The target is a tetrapyrrole biosynthesis glutamyl-tRNA reductase dimerisation domain-containing protein from the Parcubacteria group.

Target sequence: MTQNSDLLKKNILVELGLQDLAHERQLELLNKMSDLIQKRVLLRVIKSLSVAEKEEFDKLLGKENPQEIYRYLIAKVPNIEEITDEEVINFKEEIIEHVKSLNF

Starting antibody Fv, with heavy (HC) and light (LC) chains each numbered sequentially: VH: EVQLVESGAEVKKPGSSVKVSCKASGDTSRRYIISWVRQAPGQGLEWMGGILTIFGVINYAQKFQGRVTITADESTSTAYMELSSLRSEDTAVYYCARFDLFFFGSGTFYIDEAVWGQGTTVTVSS VL: QSALTQPASVSGSLGQSVTISCTGSSSLFGSNVYISWYQQHPGKAPNLMIYDTYRQSGVSNRFSGSKSGNTASLTISGLQAEDEADYYCSSFSLFSPEVFGGGTKLTVL

Predicted structure:
Amino acid sequence: MTQNSDLLKKNILVELGLQDLAHERQLELLNKMSDLIQKRVLLRVIKSLSVAEKEEFDKLLGKENPQEIYRYLIAKVPNIEEITDEEVINFKEEIIEHVKSLNF
Amino acid sequence: EVQLVESGAEVKKPGSSVKVSCKASGDTSRRYIISWVRQAPGQGLEWMGGILTIFGVINYAQKFQGRVTITADESTSTAYMELSSLRSEDTAVYYCARFDLFFFGSGTFYIDEAVWGQGTTVTVSS
Amino acid sequence: QSALTQPASVSGSLGQSVTISCTGSSSLFGSNVYISWYQQHPGKAPNLMIYDTYRQSGVSNRFSGSKSGNTASLTISGLQAEDEADYYCSSFSLFSPEVFGGGTKLTVL
Repeated sequence: MTQNSDLLKKNILVELGLQDLAHERQLELLNKMSDLIQKRVLLRVIKSLSVAEKEEFDKLLGKENPQEIYRYLIAKVPNIEEITDEEVINFKEEIIEHVKSLNF
Repeated sequence: EVQLVESGAEVKKPGSSVKVSCKASGDTSRRYIISWVRQAPGQGLEWMGGILTIFGVINYAQKFQGRVTITADESTSTAYMELSSLRSEDTAVYYCARFDLFFFGSGTFYIDEAVWGQGTTVTVSS
Repeated sequence: QSALTQPASVSGSLGQSVTISCTGSSSLFGSNVYISWYQQHPGKAPNLMIYDTYRQSGVSNRFSGSKSGNTASLTISGLQAEDEADYYCSSFSLFSPEVFGGGTKLTVL
């Protein structure tokens, strides 16, 4: 079992001391965390695309079809799964450490 | 392609517990939801609970709160559902389902693929 | 209690179209909540057919999903004998409990 596996098992709300917030507030925070992780992934993905690929991807985003976008990224960004896993882990580590530093 | 294999059928007495396992093979993703859904004979689908791996968030249906425990062991690619204080009305087929997640768009995860186990029949009788 | 309402049964003749409705509260149709459709043949596990309005890989284009207001609909065109099954809608969210409708038995005449 790796350190990354252990981190994925941890309840992020408990690690942040937010488990006692109202349910609606917890959902709001989880959605915001998802949004931030996704933005970080997209920035790394776009950086790796050529100018022509960026234009194709932009048109594909306009169609709002998640299966077409998924298939495009799998084909054009062979390490997309690794990038995504890294950003999830990095985000969790950063926010947990940041909260701990504020409490001291 | 991910496949889910559940543990074998169980015959249980009222008041006991059952623990059903759900092992993934062909697994390449670390970002997924595992859901547990049961179906009593002749009845519809009933969601029991689930775990979202990326944040470690576990949700249980209110009906099962306090009786169900859902866990996952990523080192063996196996999820578990334990239901305690069994009653005859808990007789059902218990499914695990896995939803692989893809990051896309306005900050939500989308389901790329859903895979279901074959179901585990649990019979509770005295 | 299920907050998603489906008709108990629907029927149609070979080659015709049927529509199965799924209706619920506004919270079940809000942001970051998606209505999905499952097909279940007797003795088999459910199979995800439609996620939100998107057809899953390998699903015939005879199946289509739509959503308007607090109602989602599954339409099956060109009915075939193998379409006879139970159909469930569900309200799916990443961070909240999933909700299944009561199911609809489709009979192909």

The structures and binding effects described here, however plausible, are computed and have not been measured.

The first variant, HC F55Y with LC N32H, leaves predicted binding about the same. HC Phe55 lies against target Ile12, Leu30, Met33 and Ile37. Tyrosine shifts toward Ser34 and Val88 and loses a backbone hydrogen bond to Ile12, while LC His32 gains a hydrogen bond to target Asp35. Loss and gain may cancel. The template, meaning the best design so far, remains the starting antibody.

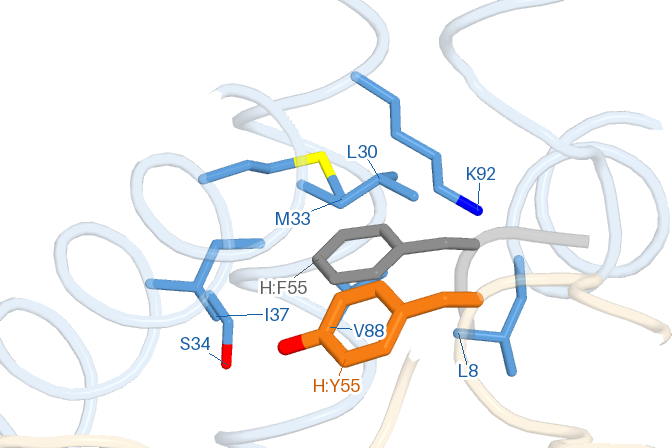
HC F55Y near target Leu30, Met33, Ser34 and Ile37, with the old side chain gray, the new one orange and target residues blue. In every panel, a dashed line is a polar contact in that particular model; some don't hold up in repeat predictions, and the text doesn't count them.

HC T53W with HC F104L also matches the template in silico. HC Trp53 only grazes the target, despite its bulk. HC Leu104 keeps the phenylalanine's contacts with target Pro66 and Ile69 but loses Leu61 and a backbone hydrogen bond to Gln38. A smaller hydrophobe seems adequate here, though neither mutation is kept.

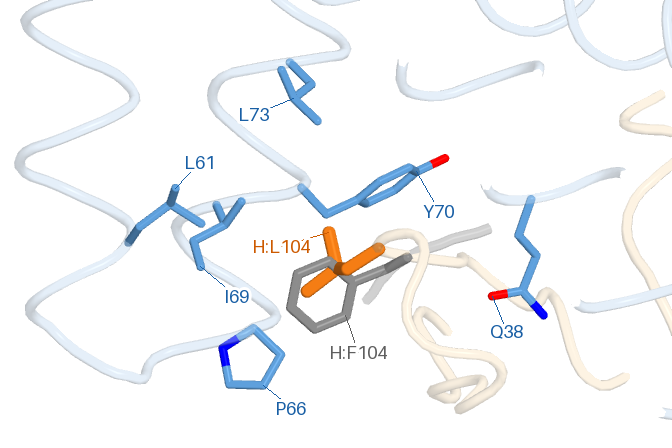
HC F104L among target Gln38, Leu61, Pro66 and Ile69.

Pairing HC G56L with HC F102L has little effect on predicted binding, and the template stands. HC Leu56 gains contact with target Lys10 and a backbone hydrogen bond to Asn11. HC Leu102 holds target Tyr70 but no longer reaches Leu73, possibly offsetting that gain.

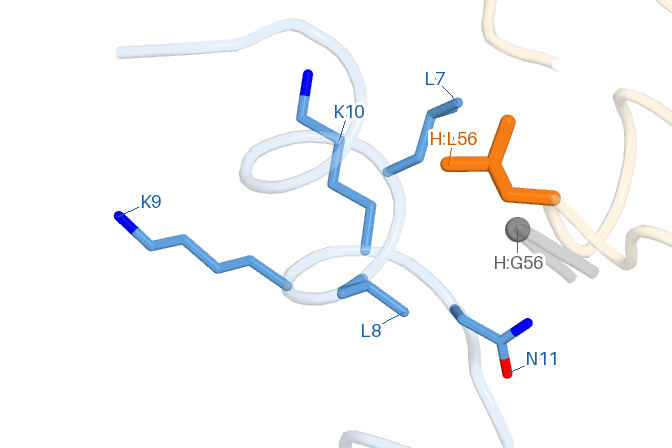
HC G56L beside target Leu8, Lys9, Lys10 and Asn11.

LC Q56P alone is predicted to be neutral and is set aside. Glutamine and proline both merely brush target Gln67, so there is probably little interaction to lose.

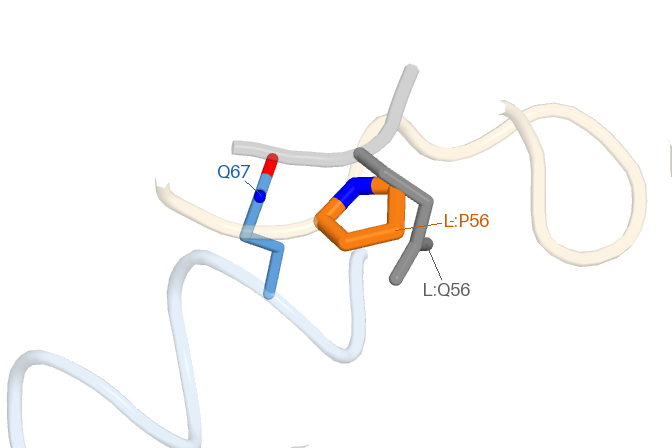
LC Q56P next to target Gln67.

The variant with HC S106A and LC L28D is a better predicted binder and becomes the template. Direct contacts do not explain why: HC Ala106 only skims target Gln38, and LC position 28 has no stable contact before or after. Elsewhere, HC Val57 gains target Leu13, and LC Asn32 and LC Leu94 replace LC Phe95 against target Asn31. The effect may be indirect, and neither mutation can be credited alone.

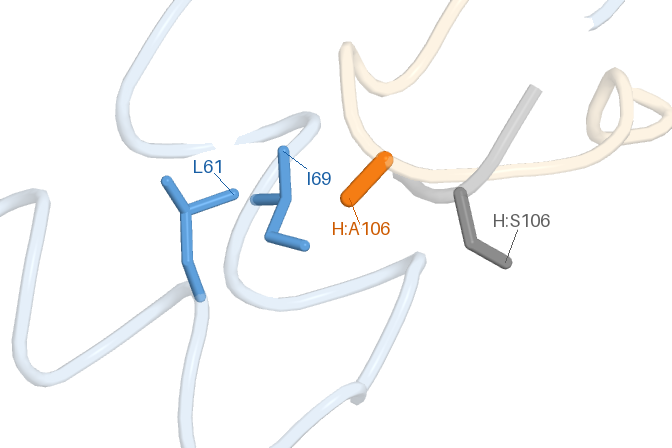
HC S106A with target Leu61 and Ile69, the old binder superimposed on the new pose.

On its own, HC T53S is predicted to improve binding and is carried forward. Serine keeps threonine's hydroxyl but lacks its methyl, and makes only glancing contact with target Leu7, Leu8 and Lys92. HC Glu74 now meets target Leu8, and HC Phe102 reaches target Ile80, so the trimmed side chain may let the antibody settle differently.

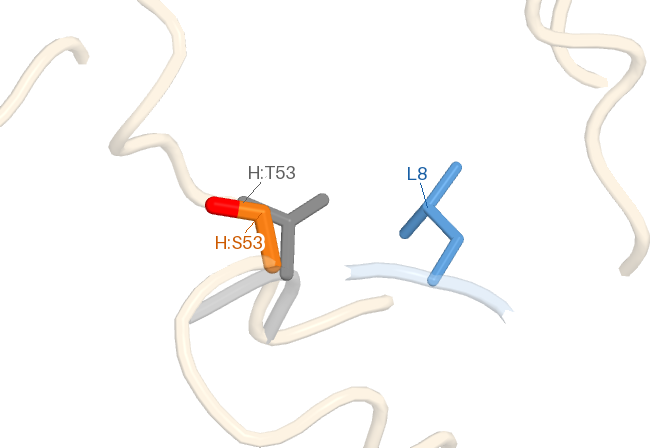
HC T53S beside target Leu8.

With HC R31K, predicted binding hardly moves. Lysine preserves the salt bridges to target Glu81 and Asp85 and the contact with Thr84, losing a hydrogen bond to the Glu81 backbone. Positive charge appears to be what this acidic patch needs. The template keeps arginine.

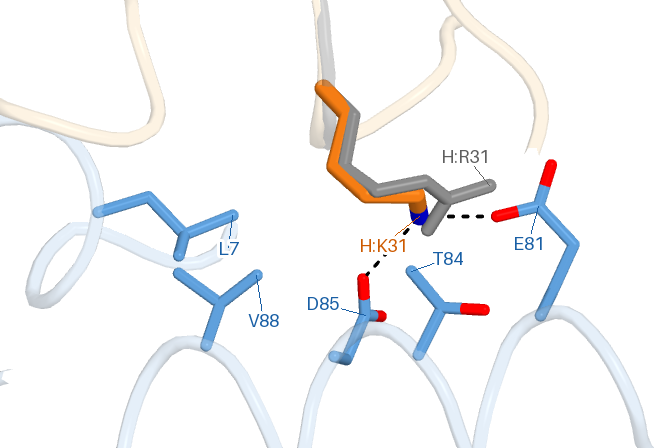
HC R31K facing target Glu81, Thr84 and Asp85.

Together, HC S53K and HC A106G are predicted to impair binding severely and are dropped. No reliable bound structure emerges, so any explanation is tentative. HC Ser53 sits near target Lys92, which could repel a lysine; bulk alone is less persuasive, since tryptophan is tolerated in an earlier pair. HC Gly106 might also loosen the CDR-H3 loop.

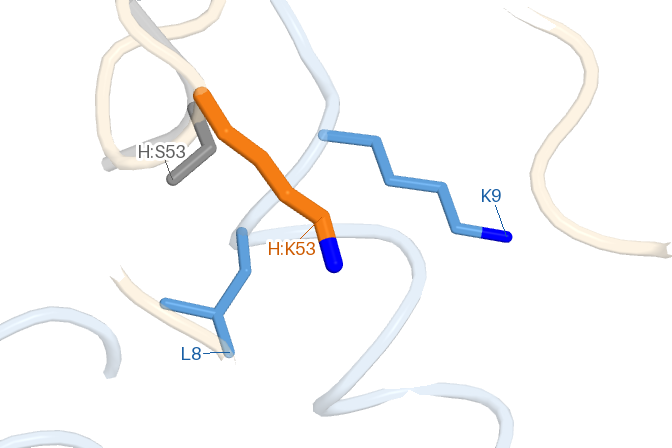
HC S53K with target Leu8 and Lys9.

HC R30E plus HC F102Y underperforms the template in silico. HC Glu30 touches target Leu8 but gives up arginine's contacts with Gln3, Asn4 and Asp85, the last of which could repel it. HC Tyr102 keeps target Tyr70 but trades Leu73 and Ile80 for Pro66 and a hydrogen bond to the Gln67 backbone. Either the charge reversal or the lost hydrophobic packing could be responsible.

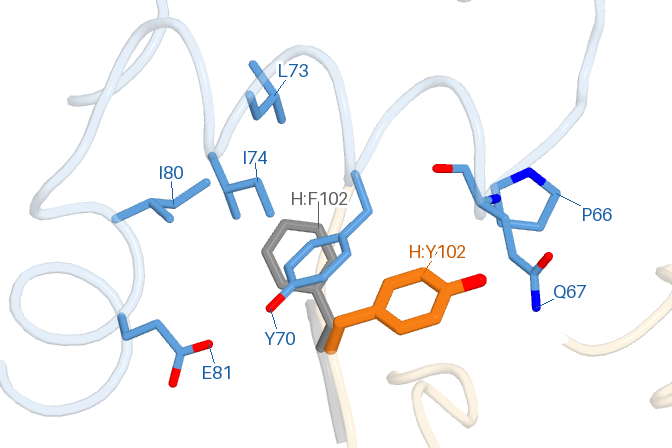
HC F102Y among target Pro66, Gln67, Tyr70, Leu73 and Ile80.

Combining HC V57A and LC L94V gives a far poorer predicted binder. In the template, HC Val57 rests on target Leu13 and Leu30, and LC Leu94 also covers target Leu30. Both shorter replacements scarcely reach the target, suggesting that this hydrophobic patch needs side chains large enough to bury it.

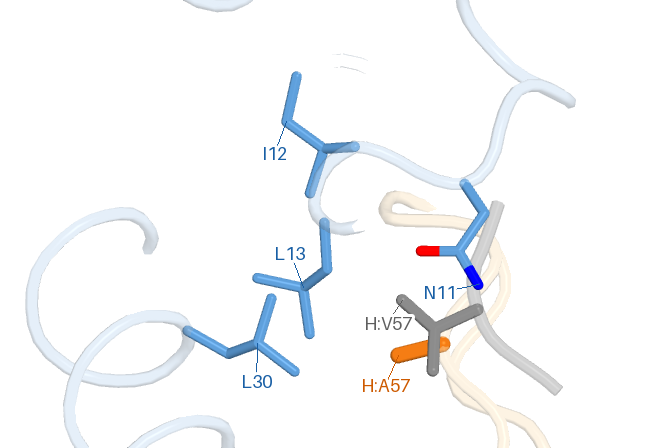
HC V57A near target Asn11, Leu13 and Leu30.

The single mutation HC G56E is predicted to diminish binding. Glutamate lies against target Lys9 and Lys10 without forming a salt bridge, and HC Glu74 loses target Leu8. Since leucine is tolerated here in an earlier pair, the cost may come from partly burying a charge more than from losing glycine.

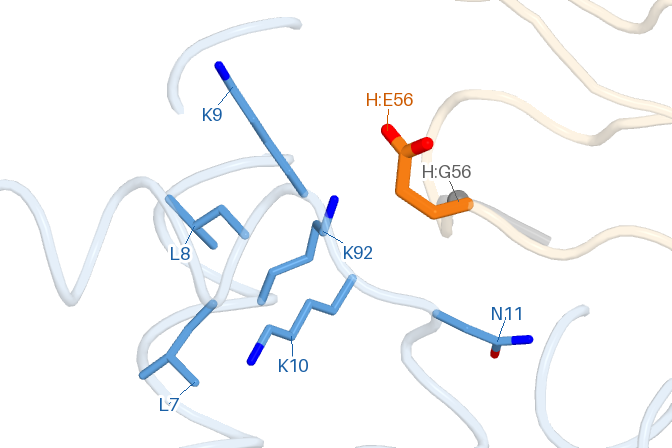
HC G56E alongside target Leu8, Lys9, Lys10 and Lys92.

HC F103L with HC T108G ties with the template in silico and is not adopted. HC Leu103 has only faint contact with target Ile37, Gln38 and Thr84, where phenylalanine fits closely. HC Gly108, like threonine, hardly engages target Gln38. The contacts leave unclear why looser packing costs so little.

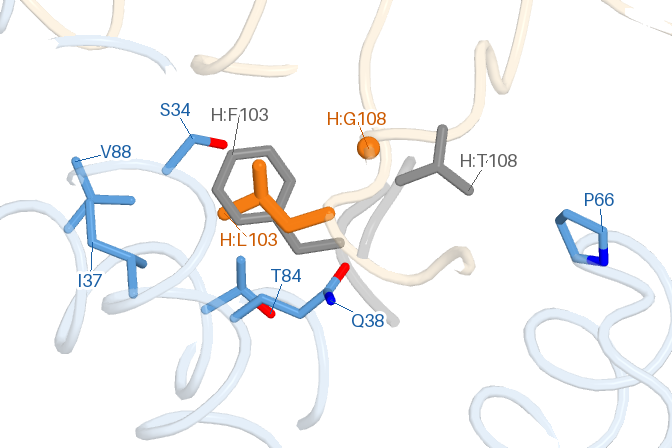
HC F103L and HC T108G around target Ile37, Gln38 and Thr84.

HC T108G returns alongside HC L52D, and this pair is predicted to boost binding, so both enter the template. The HC Gly108 backbone now hydrogen-bonds to target Gln38, perhaps helped by glycine's flexibility. HC position 52 has no lasting target contact as either residue. Because the previous variant has the same glycine without a gain, an indirect role for HC Asp52 is possible.

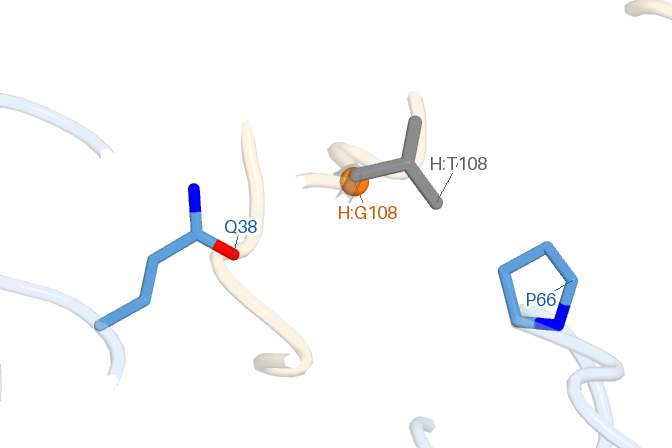
HC T108G near target Gln38 and Pro66.

HC F103L, now with LC V33T, makes no appreciable difference to predicted binding, and the template stays. HC Leu103 retains target Gln38 and Thr84 and adds Val41, while LC position 33 remains without a persistent partner. Again, HC position 103 seems not to require an aromatic ring.

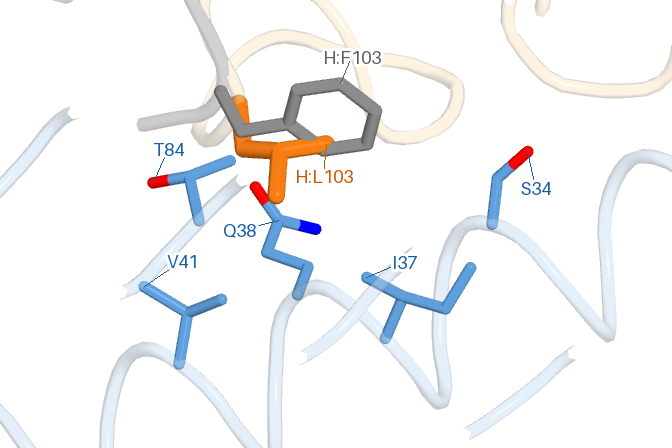
HC F103L against target Gln38, Val41 and Thr84.

A variant carrying HC F55L and HC N59L greatly underperforms in silico. HC Leu55 keeps the backbone hydrogen bond to target Ile12 and still meets Leu30 and Met33, but loses Ser34, Ile37 and Lys92. HC position 59 loses only a marginal contact with target His23. The missing ring is the likelier cause, although the pair cannot establish that.

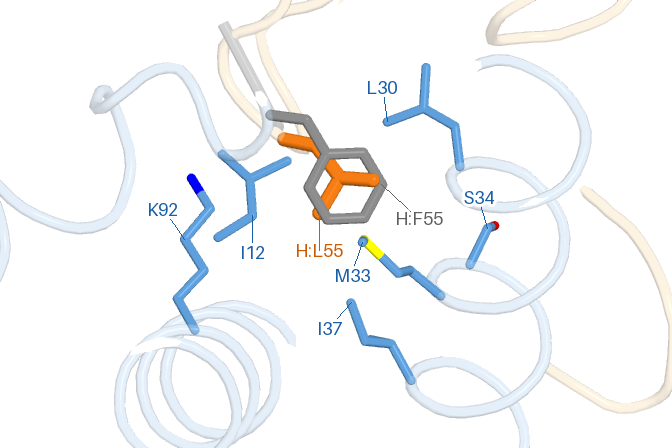
HC F55L among target Ile12, Leu30, Met33, Ile37 and Lys92.

HC I54T with HC Y110P is predicted to diminish binding sharply. HC Thr54 retains the backbone hydrogen bond to target Lys92 and adds contact with Val88. HC Pro110 still touches target Gln67 and Tyr70 but loses Pro66 and the hydrogen bond to Gln67. The antibody shifts, and HC Phe102 leaves target Leu73 and Ile80. Proline may distort CDR-H3, though the polar threonine could contribute.

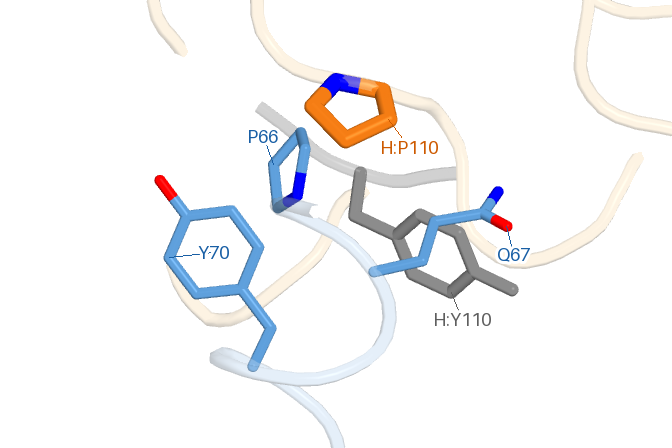
HC Y110P beside target Pro66, Gln67 and Tyr70.

HC G105S leaves predicted binding essentially unchanged and is not kept. The hydrogen bond to target Gln38 comes from the backbone, which serine supplies just as glycine does.

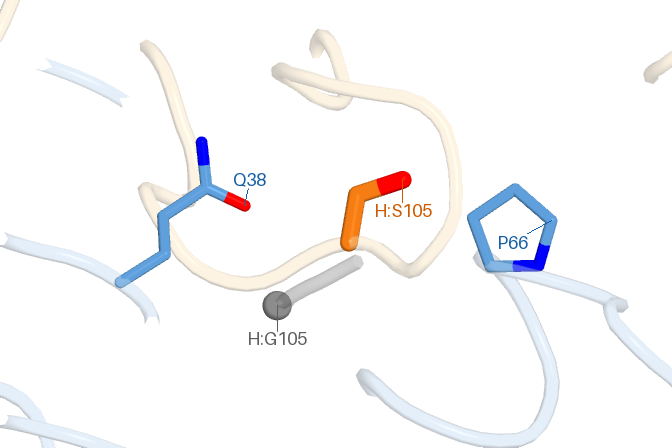
HC G105S near target Gln38 and Pro66.

The best design overall carries HC L52D, HC T53S, HC S106A, HC T108G and LC L28D. It is a far better predicted binder than the starting antibody, and its interface is modelled with confidence.

Final sequence: VH: EVQLVESGAEVKKPGSSVKVSCKASGDTSRRYIISWVRQAPGQGLEWMGGIDSIFGVINYAQKFQGRVTITADESTSTAYMELSSLRSEDTAVYYCARFDLFFFGAGGFYIDEAVWGQGTTVTVSS VL: QSALTQPASVSGSLGQSVTISCTGSSSDFGSNVYISWYQQHPGKAPNLMIYDTYRQSGVSNRFSGSKSGNTASLTISGLQAEDEADYYCSSFSLFSPEVFGGGTKLTVL

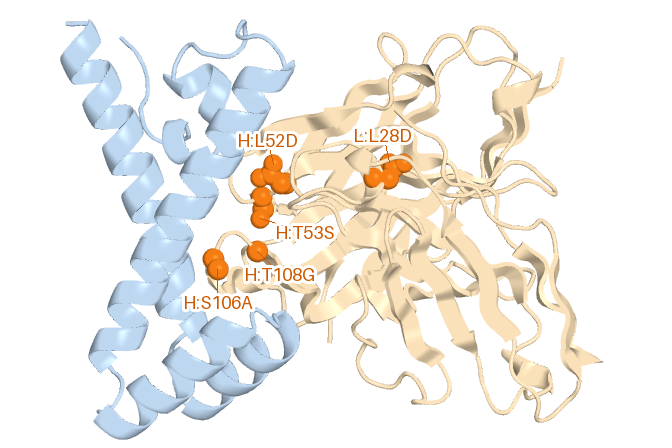
The final complex, with the target pale blue, the binder pale orange and side chains that differ from the start as orange spheres.

For this target, the predictions favor covering its hydrophobic surfaces well. HC Phe55, HC Val57, LC Leu94 and LC Phe95 gather around target Leu30. HC Phe102, HC Phe104, HC Tyr110 and LC Tyr54 cover the stretch from target Pro66 to Leu73. Leucine appears acceptable at HC position 102, 103 or 104.

Among polar interactions, they favor a positive side chain at HC position 31 for target Glu81 and Asp85. Backbone hydrogen bonds link HC Ile54 to target Lys92, HC Phe55 to target Ile12, and small residues at HC positions 105 and 108 to target Gln38. Serine is preferred at HC position 53.

Glutamate at HC position 56 is best avoided. On the less certain evidence of paired mutations, so are shorter side chains around target Leu30, lysine at HC 53, glycine at HC 106, glutamate at HC 30, tyrosine at HC 102, threonine at HC 54 and proline at HC 110.